The target was a DUF4833 domain-containing protein from the Chryseobacterium group: MKLLLLFVCFISIQICKSQTNYPTPDKKGNHLFYIQHSDNHNTFMYDAVMDGKNISEKNPINIYRILYNENAEVKPLTMIQNSMAYGINFKKIDDNFFEFSLKGQKTLKLYLAFNNQQKPAVFLTVNGNKIYLEKMFIQLKNSGLKPSADYILLTGKDFETGKNVSEKVKI

The starting binder was a 115-residue nanobody (VHH): QVQLQESGGGLVQAGGSLRLSCAVSGIDANKLTVYWYRQAPGKQRELVAIIFSPDMTYYADSAKGRFTISRDNTKNTVYLQMDNLKPEDTAVYYCNAGQGIKHYWGQGTQVTVSS

Folding the sequences together gives this model.
Amino acid sequence: MKLLLLFVCFISIQICKSQTNYPTPDKKGNHLFYIQHSDNHNTFMYDAVMDGKNISEKNPINIYRILYNENAEVKPLTMIQNSMAYGINFKKIDDNFFEFSLKGQKTLKLYLAFNNQQKPAVFLTVNGNKIYLEKMFIQLKNSGLKPSADYILLTGKDFETGKNVSEKVKI
Amino acid sequence: QVQLQESGGGLVQAGGSLRLSCAVSGIDANKLTVYWYRQAPGKQRELVAIIFSPDMTYYADSAKGRFTISRDNTKNTVYLQMDNLKPEDTAVYYCNAGQGIKHYWGQGTQVTVSS
Repeated sequence: MKLLLLFVCFISIQICKSQTNYPTPDKKGNHLFYIQHSDNHNTFMYDAVMDGKNISEKNPINIYRILYNENAEVKPLTMIQNSMAYGINFKKIDDNFFEFSLKGQKTLKLYLAFNNQQKPAVFLTVNGNKIYLEKMFIQLKNSGLKPSADYILLTGKDFETGKNVSEKVKI
Repeated sequence: QVQLQESGGGLVQAGGSLRLSCAVSGIDANKLTVYWYRQAPGKQRELVAIIFSPDMTYYADSAKGRFTISRDNTKNTVYLQMDNLKPEDTAVYYCNAGQGIKHYWGQGTQVTVSS
């Protein structure tokens, strides 16, 4: 009993600690969602790009990093980060409506359109729920040169209730 | 297990109408994003329509104003109503659905529009 409780607490503490003390970036302007990983606090920011009142057709999402471990320095994606992982493949479905995916996870289809307050938002269906996405947390299997995802925790707002939700996708 | 079965294809004259059905089993269709794709001979598969929710439906330019995607929850079926059909609409039509990283495909139904 006591040893089992310590083991459960240790697992729970490690999962909570992987997100504990993580910074929450400012959600200003045309912010959509952000990505964080279990192995550091650096944050990948996804902001809508507007062309007047419309979402830009040529480049609908601007992606950059906030390096919280380096005084919150803002930097663009590296070429490898863009081409292999955090860049997007996207397709315009309609005016102000796009389907996209991360180059590192092509099977996770995401949608960009205006929400009910006429603000650009990202949404998807996951685990039977329809959500407005706010955050991805990527739990890594391994540290090193080529870490791989174990699961993705998707956090956002439920379409129907507006309540905070988290949905896990095993990779 | 989730399965998708298309039906309702066939031969129709230009200007006519067809209603395609995608019967969903193994899960409530309202828990999925459902797509209609089509593939004409020698062409790449292209998206035709999406239903995310009853109030969030989207259409490719080639389908706007002529096609309507809908869902009947009592029959667990997604429909594609195709009106004012043109010879260019001749294709195999596929139902596709997904949630998260999971995606499911039907086997397709042939639509042939004669001039």

The site consisted mainly of target strands carrying I93, D94, F97, E99, Y111 and F123 to V126, with K130 and loop residues such as T107, K109, N127 and G128 completing it. All three nanobody CDRs touched this surface, as did framework residues L47 and K64. Numbering is sequential along each chain and follows no antibody scheme. All structures and binding outcomes were computed predictions, unsupported by any affinity measurement. Each candidate carried binder mutations made on the best design so far, called the reference.

The first candidate combined Y35R in CDR1 with F52Y in CDR2. Y35 had packed against and hydrogen-bonded to target Y111, while F52 had lain against target F123, L124, T125, K130 and F159. The pair rendered the binder far less sticky in the prediction, and the starting design was kept. No reliable pose emerged. Added charge or polarity may have suited these largely nonpolar contacts poorly, but the two effects could not be separated.

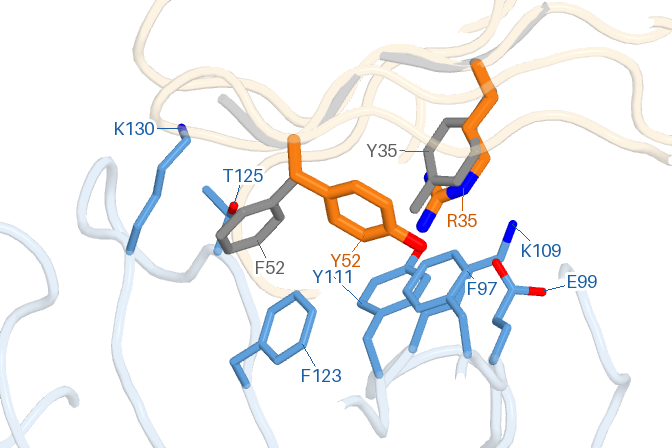
Y35R and F52Y laid onto the earlier pose near target Y111, F123 and T125, with old side chains gray, new ones orange and target residues blue. Dashes in these pictures mark polar contacts in a single prediction; only those that persist from model to model count as bonds in the text.

The next candidate paired N30D in CDR1 with Y58K in CDR2. The backbone of N30 had hydrogen-bonded to target K130, and Y58 had rested on target F97. The predicted advantage went to the candidate by a wide margin, and it became the reference. D30 kept the backbone bond, and K58 touched target D94 as well as F97. Binder L32 gained a backbone bond to target K130, I50 reached target Y111, and M56 shifted from target F159 to F97. Each new charge lay near an opposite one on the target, which plausibly helped, although neither mutation could be credited alone.

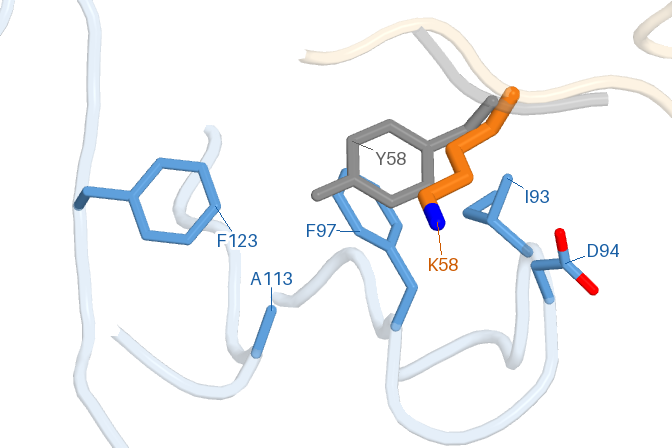
Y58K beside target I93, D94 and F97.

F52L replaced the CDR2 ring that now contacted target Y111, F123, L124, T125, K130 and F159. Predicted binding moved sharply downward, and the mutation was dropped. Leucine kept a backbone bond to target K130 but packed only against Y111 and F123, and binder L32 and Q99 also lost contacts. The smaller side chain probably could not cover the broad patch spanned by the flat ring.

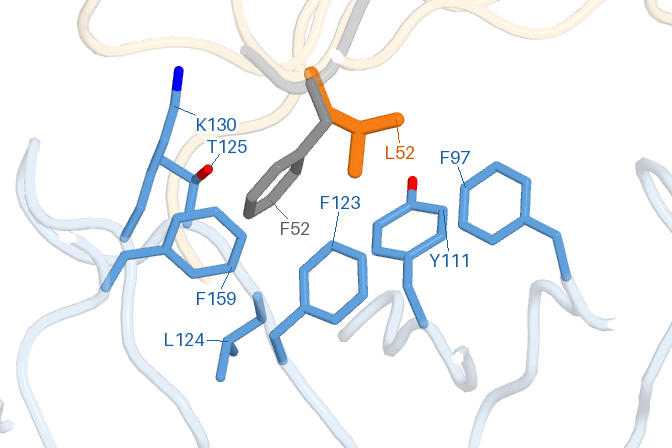
F52L among target Y111, F123, L124, T125, K130 and F159.

G100V and H103I were made together in CDR3. G100 had shared a backbone-to-backbone hydrogen bond with target T125, and H103 had leaned on target T107 and bonded to its backbone. The candidate's computed affinity appeared much lower than that of the reference. The complex could not be modelled with confidence. Valine may have crowded the backbone pairing, and isoleucine had no side-chain group for hydrogen bonding, so either could have been responsible.

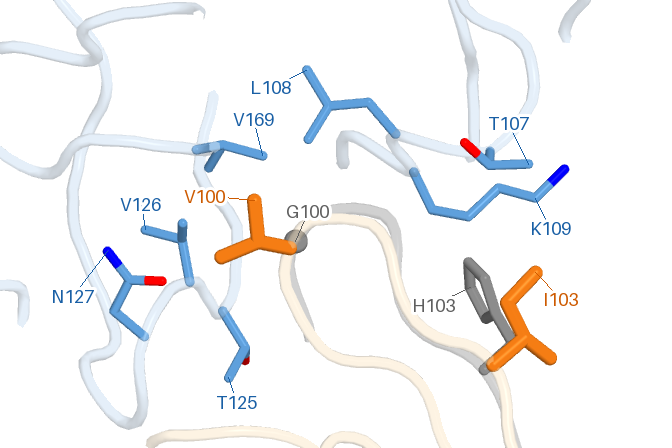
G100V and H103I laid onto the earlier pose near target T107, K109 and T125.

Another candidate combined the reversion D30N with F52Y. D30 had bonded through its backbone to target K130, and F52 had covered the patch around target F123. This amounted to a large downgrade in predicted binding, and no dependable pose was found. Both candidates containing F52Y had now fared badly, suggesting that the added hydroxyl was hard to accommodate, but loss of the charge at binder position 30 may also have mattered.

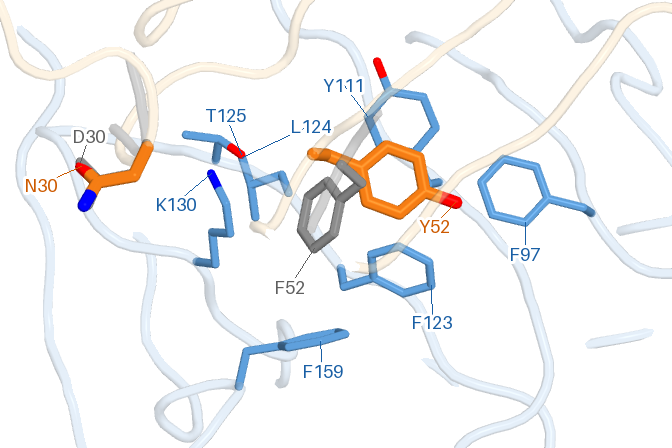
D30N and F52Y laid onto the earlier pose near target F123, K130 and F159.

K58R exchanged one positive CDR2 residue for another where lysine had touched target D94 and F97. The binder was predicted to engage the target about as readily as before, and K58 was retained. Arginine kept both contacts and added a salt bridge to target D94. That bridge may have brought little net benefit because pairing charges also costs them some of their hydration.

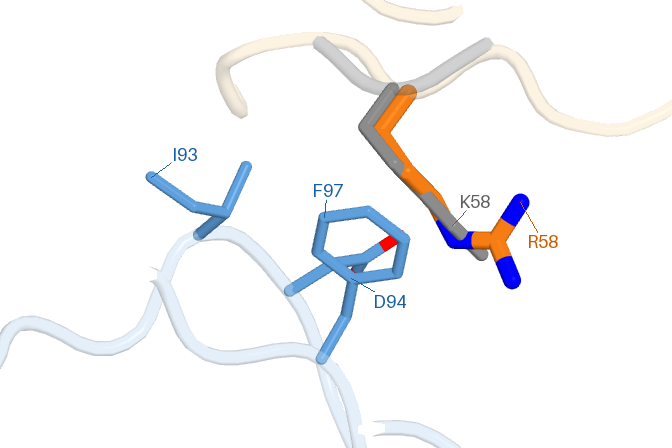
K58R beside target I93, D94 and F97.

T33Y placed an aromatic ring in CDR1, where threonine had hydrogen-bonded to target T125. It left the modelled binder far less sticky toward the target and was discarded. Without a trustworthy pose, new contacts could not be assigned. Tyrosine was probably too bulky here, with its hydroxyl too far from the backbone to replace that of threonine.

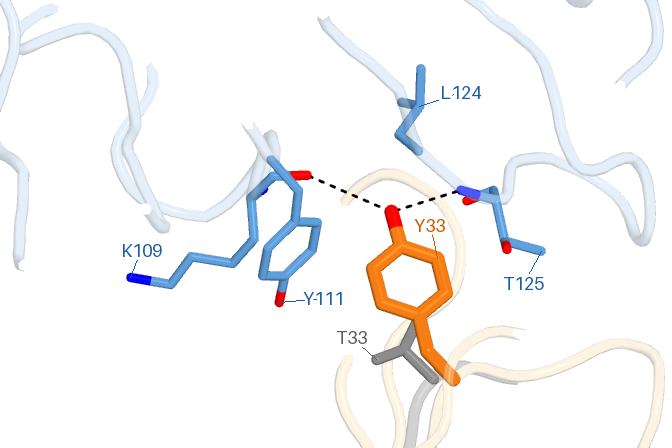
T33Y with target K109, Y111, L124 and T125.

I50M in CDR2 was paired with H103R in CDR3. I50 had contacted target Y111, while H103 had packed against target T107 and bonded to its backbone. In predicted binding, the reference held a large advantage. M50 reached target F97 as well as Y111, but R103 only grazed target T107 and K109. Binder L32 lost its bond to target K130, and binder R71 came near that like-charged lysine. The lost hydrogen bonds and possible repulsion may have outweighed the extra packing.

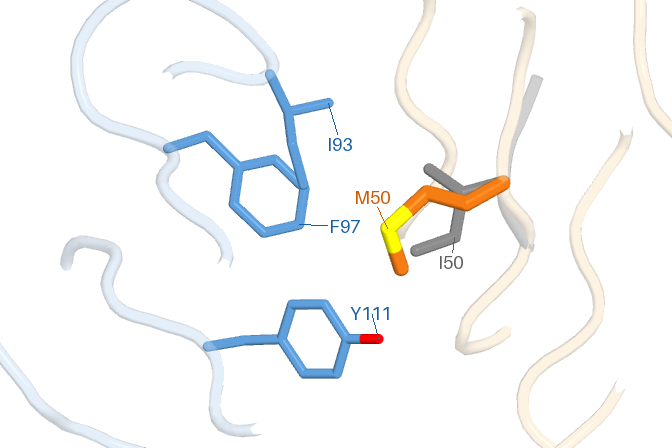
I50M beside target I93, F97 and Y111.

G98V added a side chain to a CDR3 glycine that had only brushed target T125. The direction of predicted binding was upward, and this candidate became the reference. V98 packed against target K109, and binder Y35 gained packing with target E99, although Q99 lost its packing with target N127. Valine probably filled vacant space beside the hydrocarbon portion of the lysine.

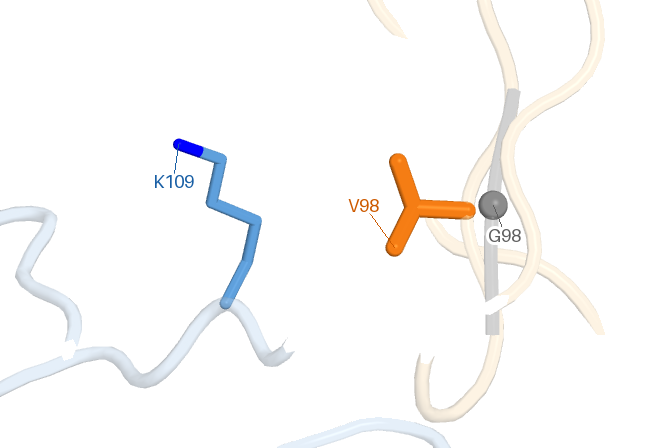
G98V beside target K109.

F52L was then made on the V98 background, where the ring still touched target Y111, F123, L124, T125, K130 and F159. Predicted affinity seemed far lower than that of the reference. Leucine's packing again shrank to target Y111 and F123, while binder T33 and I50 lost contact with target Y111. The repeated result suggested that the ring both covered its own patch and helped seat its neighbours.

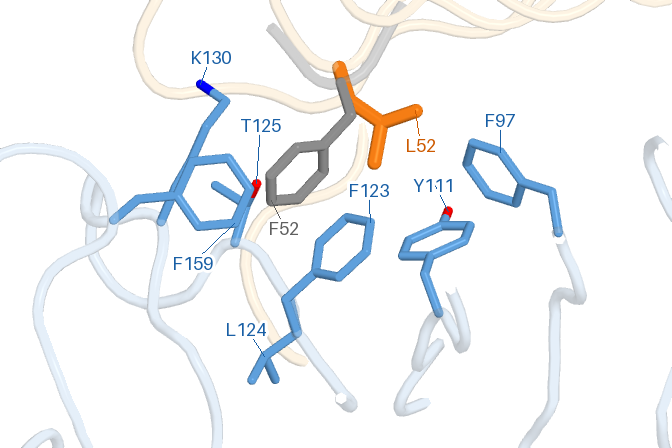
F52L with target F97, Y111, F123, L124, T125, K130 and F159.

V98A shortened the CDR3 side chain that had rested against target K109. The prediction marked it as a major downgrade, so valine stayed. Alanine made only a glancing contact with target T125. Binder Y35 lost its hydrogen bond and packing with target E99, and I50 lost target Y111. A methyl group was apparently too short to reach the lysine and support the surrounding contacts.

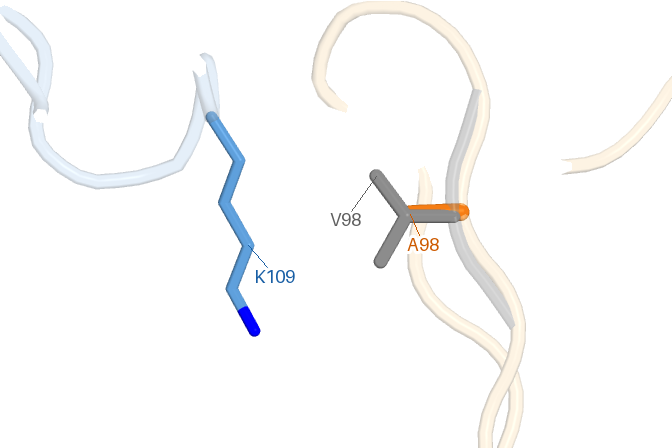
V98A beside target K109.

K58R was also revisited on this reference, in which lysine still lay against target D94 and F97. The resulting binder was expected to bind much as before, and the reference was unchanged. Arginine again preserved the packing and formed a salt bridge with target D94, suggesting that either long, positive side chain served this position.

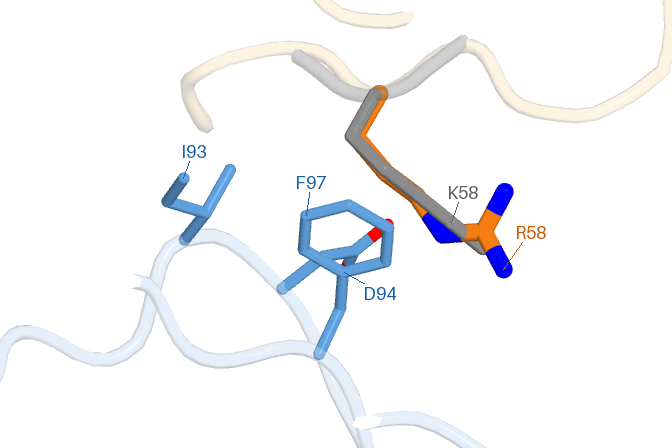
K58R near target I93, D94 and F97.

T33S in CDR1 was combined with Y59N in CDR2. T33 had packed against target Y111 and bonded to target T125, whereas Y59 had scarcely reached target I93 and D94. Together they made the binder much less sticky in the model. S33 kept the hydrogen bond but lost the packing, N59 remained marginal, and binder Y35 lost packing with target E99. Removal of the threonine methyl group was a plausible cause, although a structural role for Y59 could not be excluded.

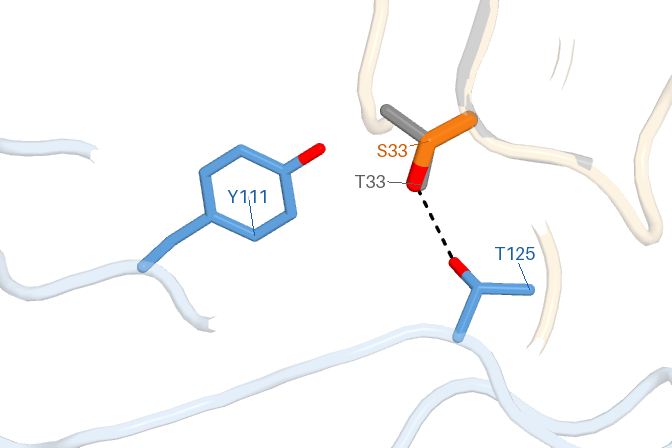
T33S beside target Y111 and T125.

T33V and Y35L removed two hydroxyl groups from CDR1. T33 had contacted target Y111 and bonded to T125, while Y35 had both packed against and bonded to target E99 and Y111. The computed comparison strongly favored the reference. V33 retained the packing without the hydrogen bond, and L35 hardly reached either former partner. Binder F52 also lost target Y111. This region appeared to need polar partners as well as nonpolar surface, though each mutation's share remained unknown.

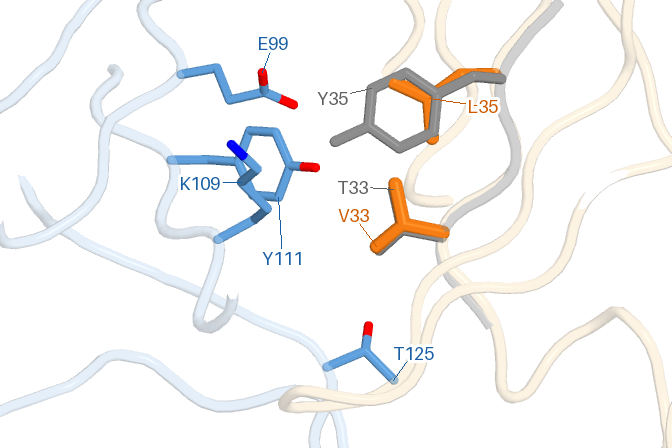
T33V and Y35L near target E99, K109, Y111 and T125.

Q99N shortened a CDR3 amide side chain that had packed against target T125 and hydrogen-bonded to the backbone of target N127 and G128. Predicted binding moved upward, and the mutation was carried into a new reference. N99 kept the bonds to that loop and packed against target N127 instead of T125. The shorter chain may have placed the same amide with less flexibility to lose on binding.

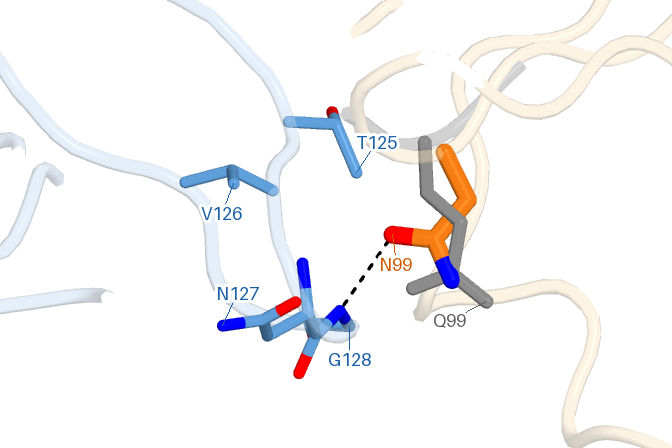
Q99N beside target T125, V126, N127 and G128.

T33I introduced a larger, nonpolar branched residue where threonine had touched target Y111 and bonded to target T125. Modelled affinity appeared lower than that of the reference, and threonine was kept. I33 packed against both target residues but formed no hydrogen bond. Nearby contacts rearranged, with gains for binder M56 and K58 and losses for L32 and I50. The added packing probably did not repay the missing hydroxyl.

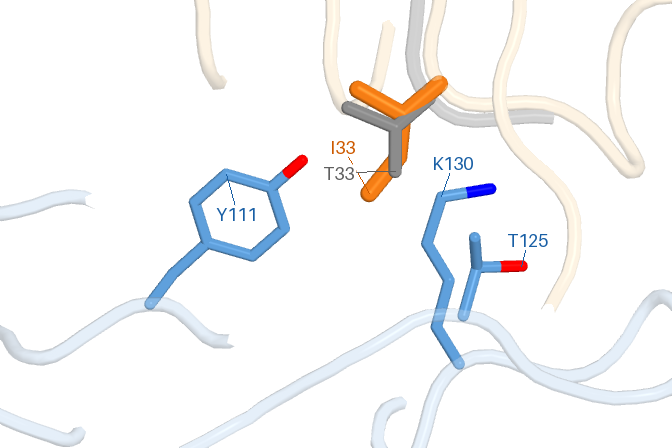
T33I with target Y111, T125 and K130.

N99L substituted a nonpolar side chain of similar size for the CDR3 asparagine, which had touched target N127 and bonded to the backbone of N127 and G128. This was a severe downgrade in predicted binding and was not retained. Leucine still touched target N127, but the hydrogen bonds disappeared, as did the backbone bond from binder F52 to target K130. The target loop apparently needed the amide, for which shape alone was no substitute.

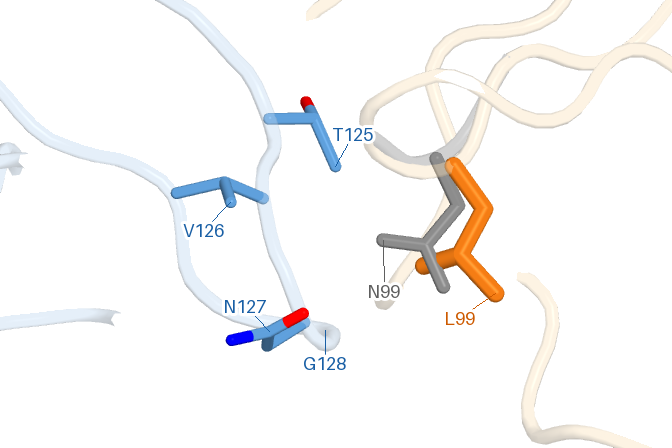
N99L beside target T125, V126, N127 and G128.

The best design overall carried N30D, Y58K, G98V and Q99N, had a confidently modelled interface, and was predicted to bind far better than the start: QVQLQESGGGLVQAGGSLRLSCAVSGIDADKLTVYWYRQAPGKQRELVAIIFSPDMTKYADSAKGRFTISRDNTKNTVYLQMDNLKPEDTAVYYCNAVNGIKHYWGQGTQVTVSS

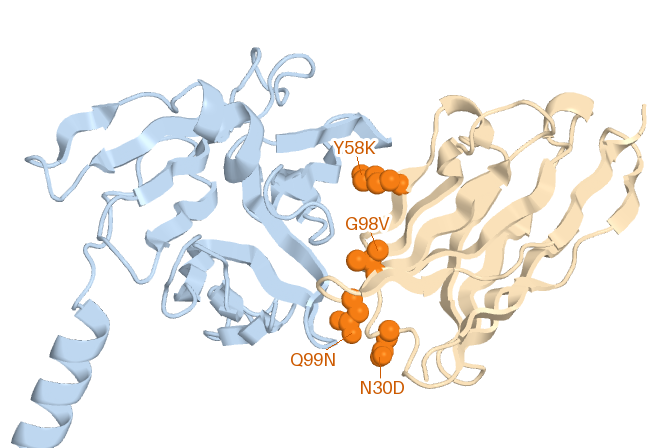
The final complex, with the target pale blue, the binder pale orange and side chains that differ from the start shown as orange spheres.

Taken together, the predictions favored a binder with aromatic packing surrounded by well-placed hydrogen bonds. Phenylalanine was preferred at binder position 52, spanning the patch around target Y111, F123 and F159. T33 supplied both a hydroxyl for target T125 and packing for target Y111, while Y35 engaged target E99 and Y111. In CDR3, the models favored valine at 98 against target K109 and an amide at 99, preferably asparagine, for the backbone of target N127 and G128. D30 and K58, near target K130 and D94 respectively, were favored as a pair, and arginine served about equally at 58.

The predictions argued against leucine at binder positions 52 or 99, alanine at 98, and tyrosine or isoleucine at 33. They also supported keeping binder Y35, G100 and H103 with their hydrogen bonds and avoiding tyrosine at 52, though less firmly, because those changes were examined only alongside a second mutation.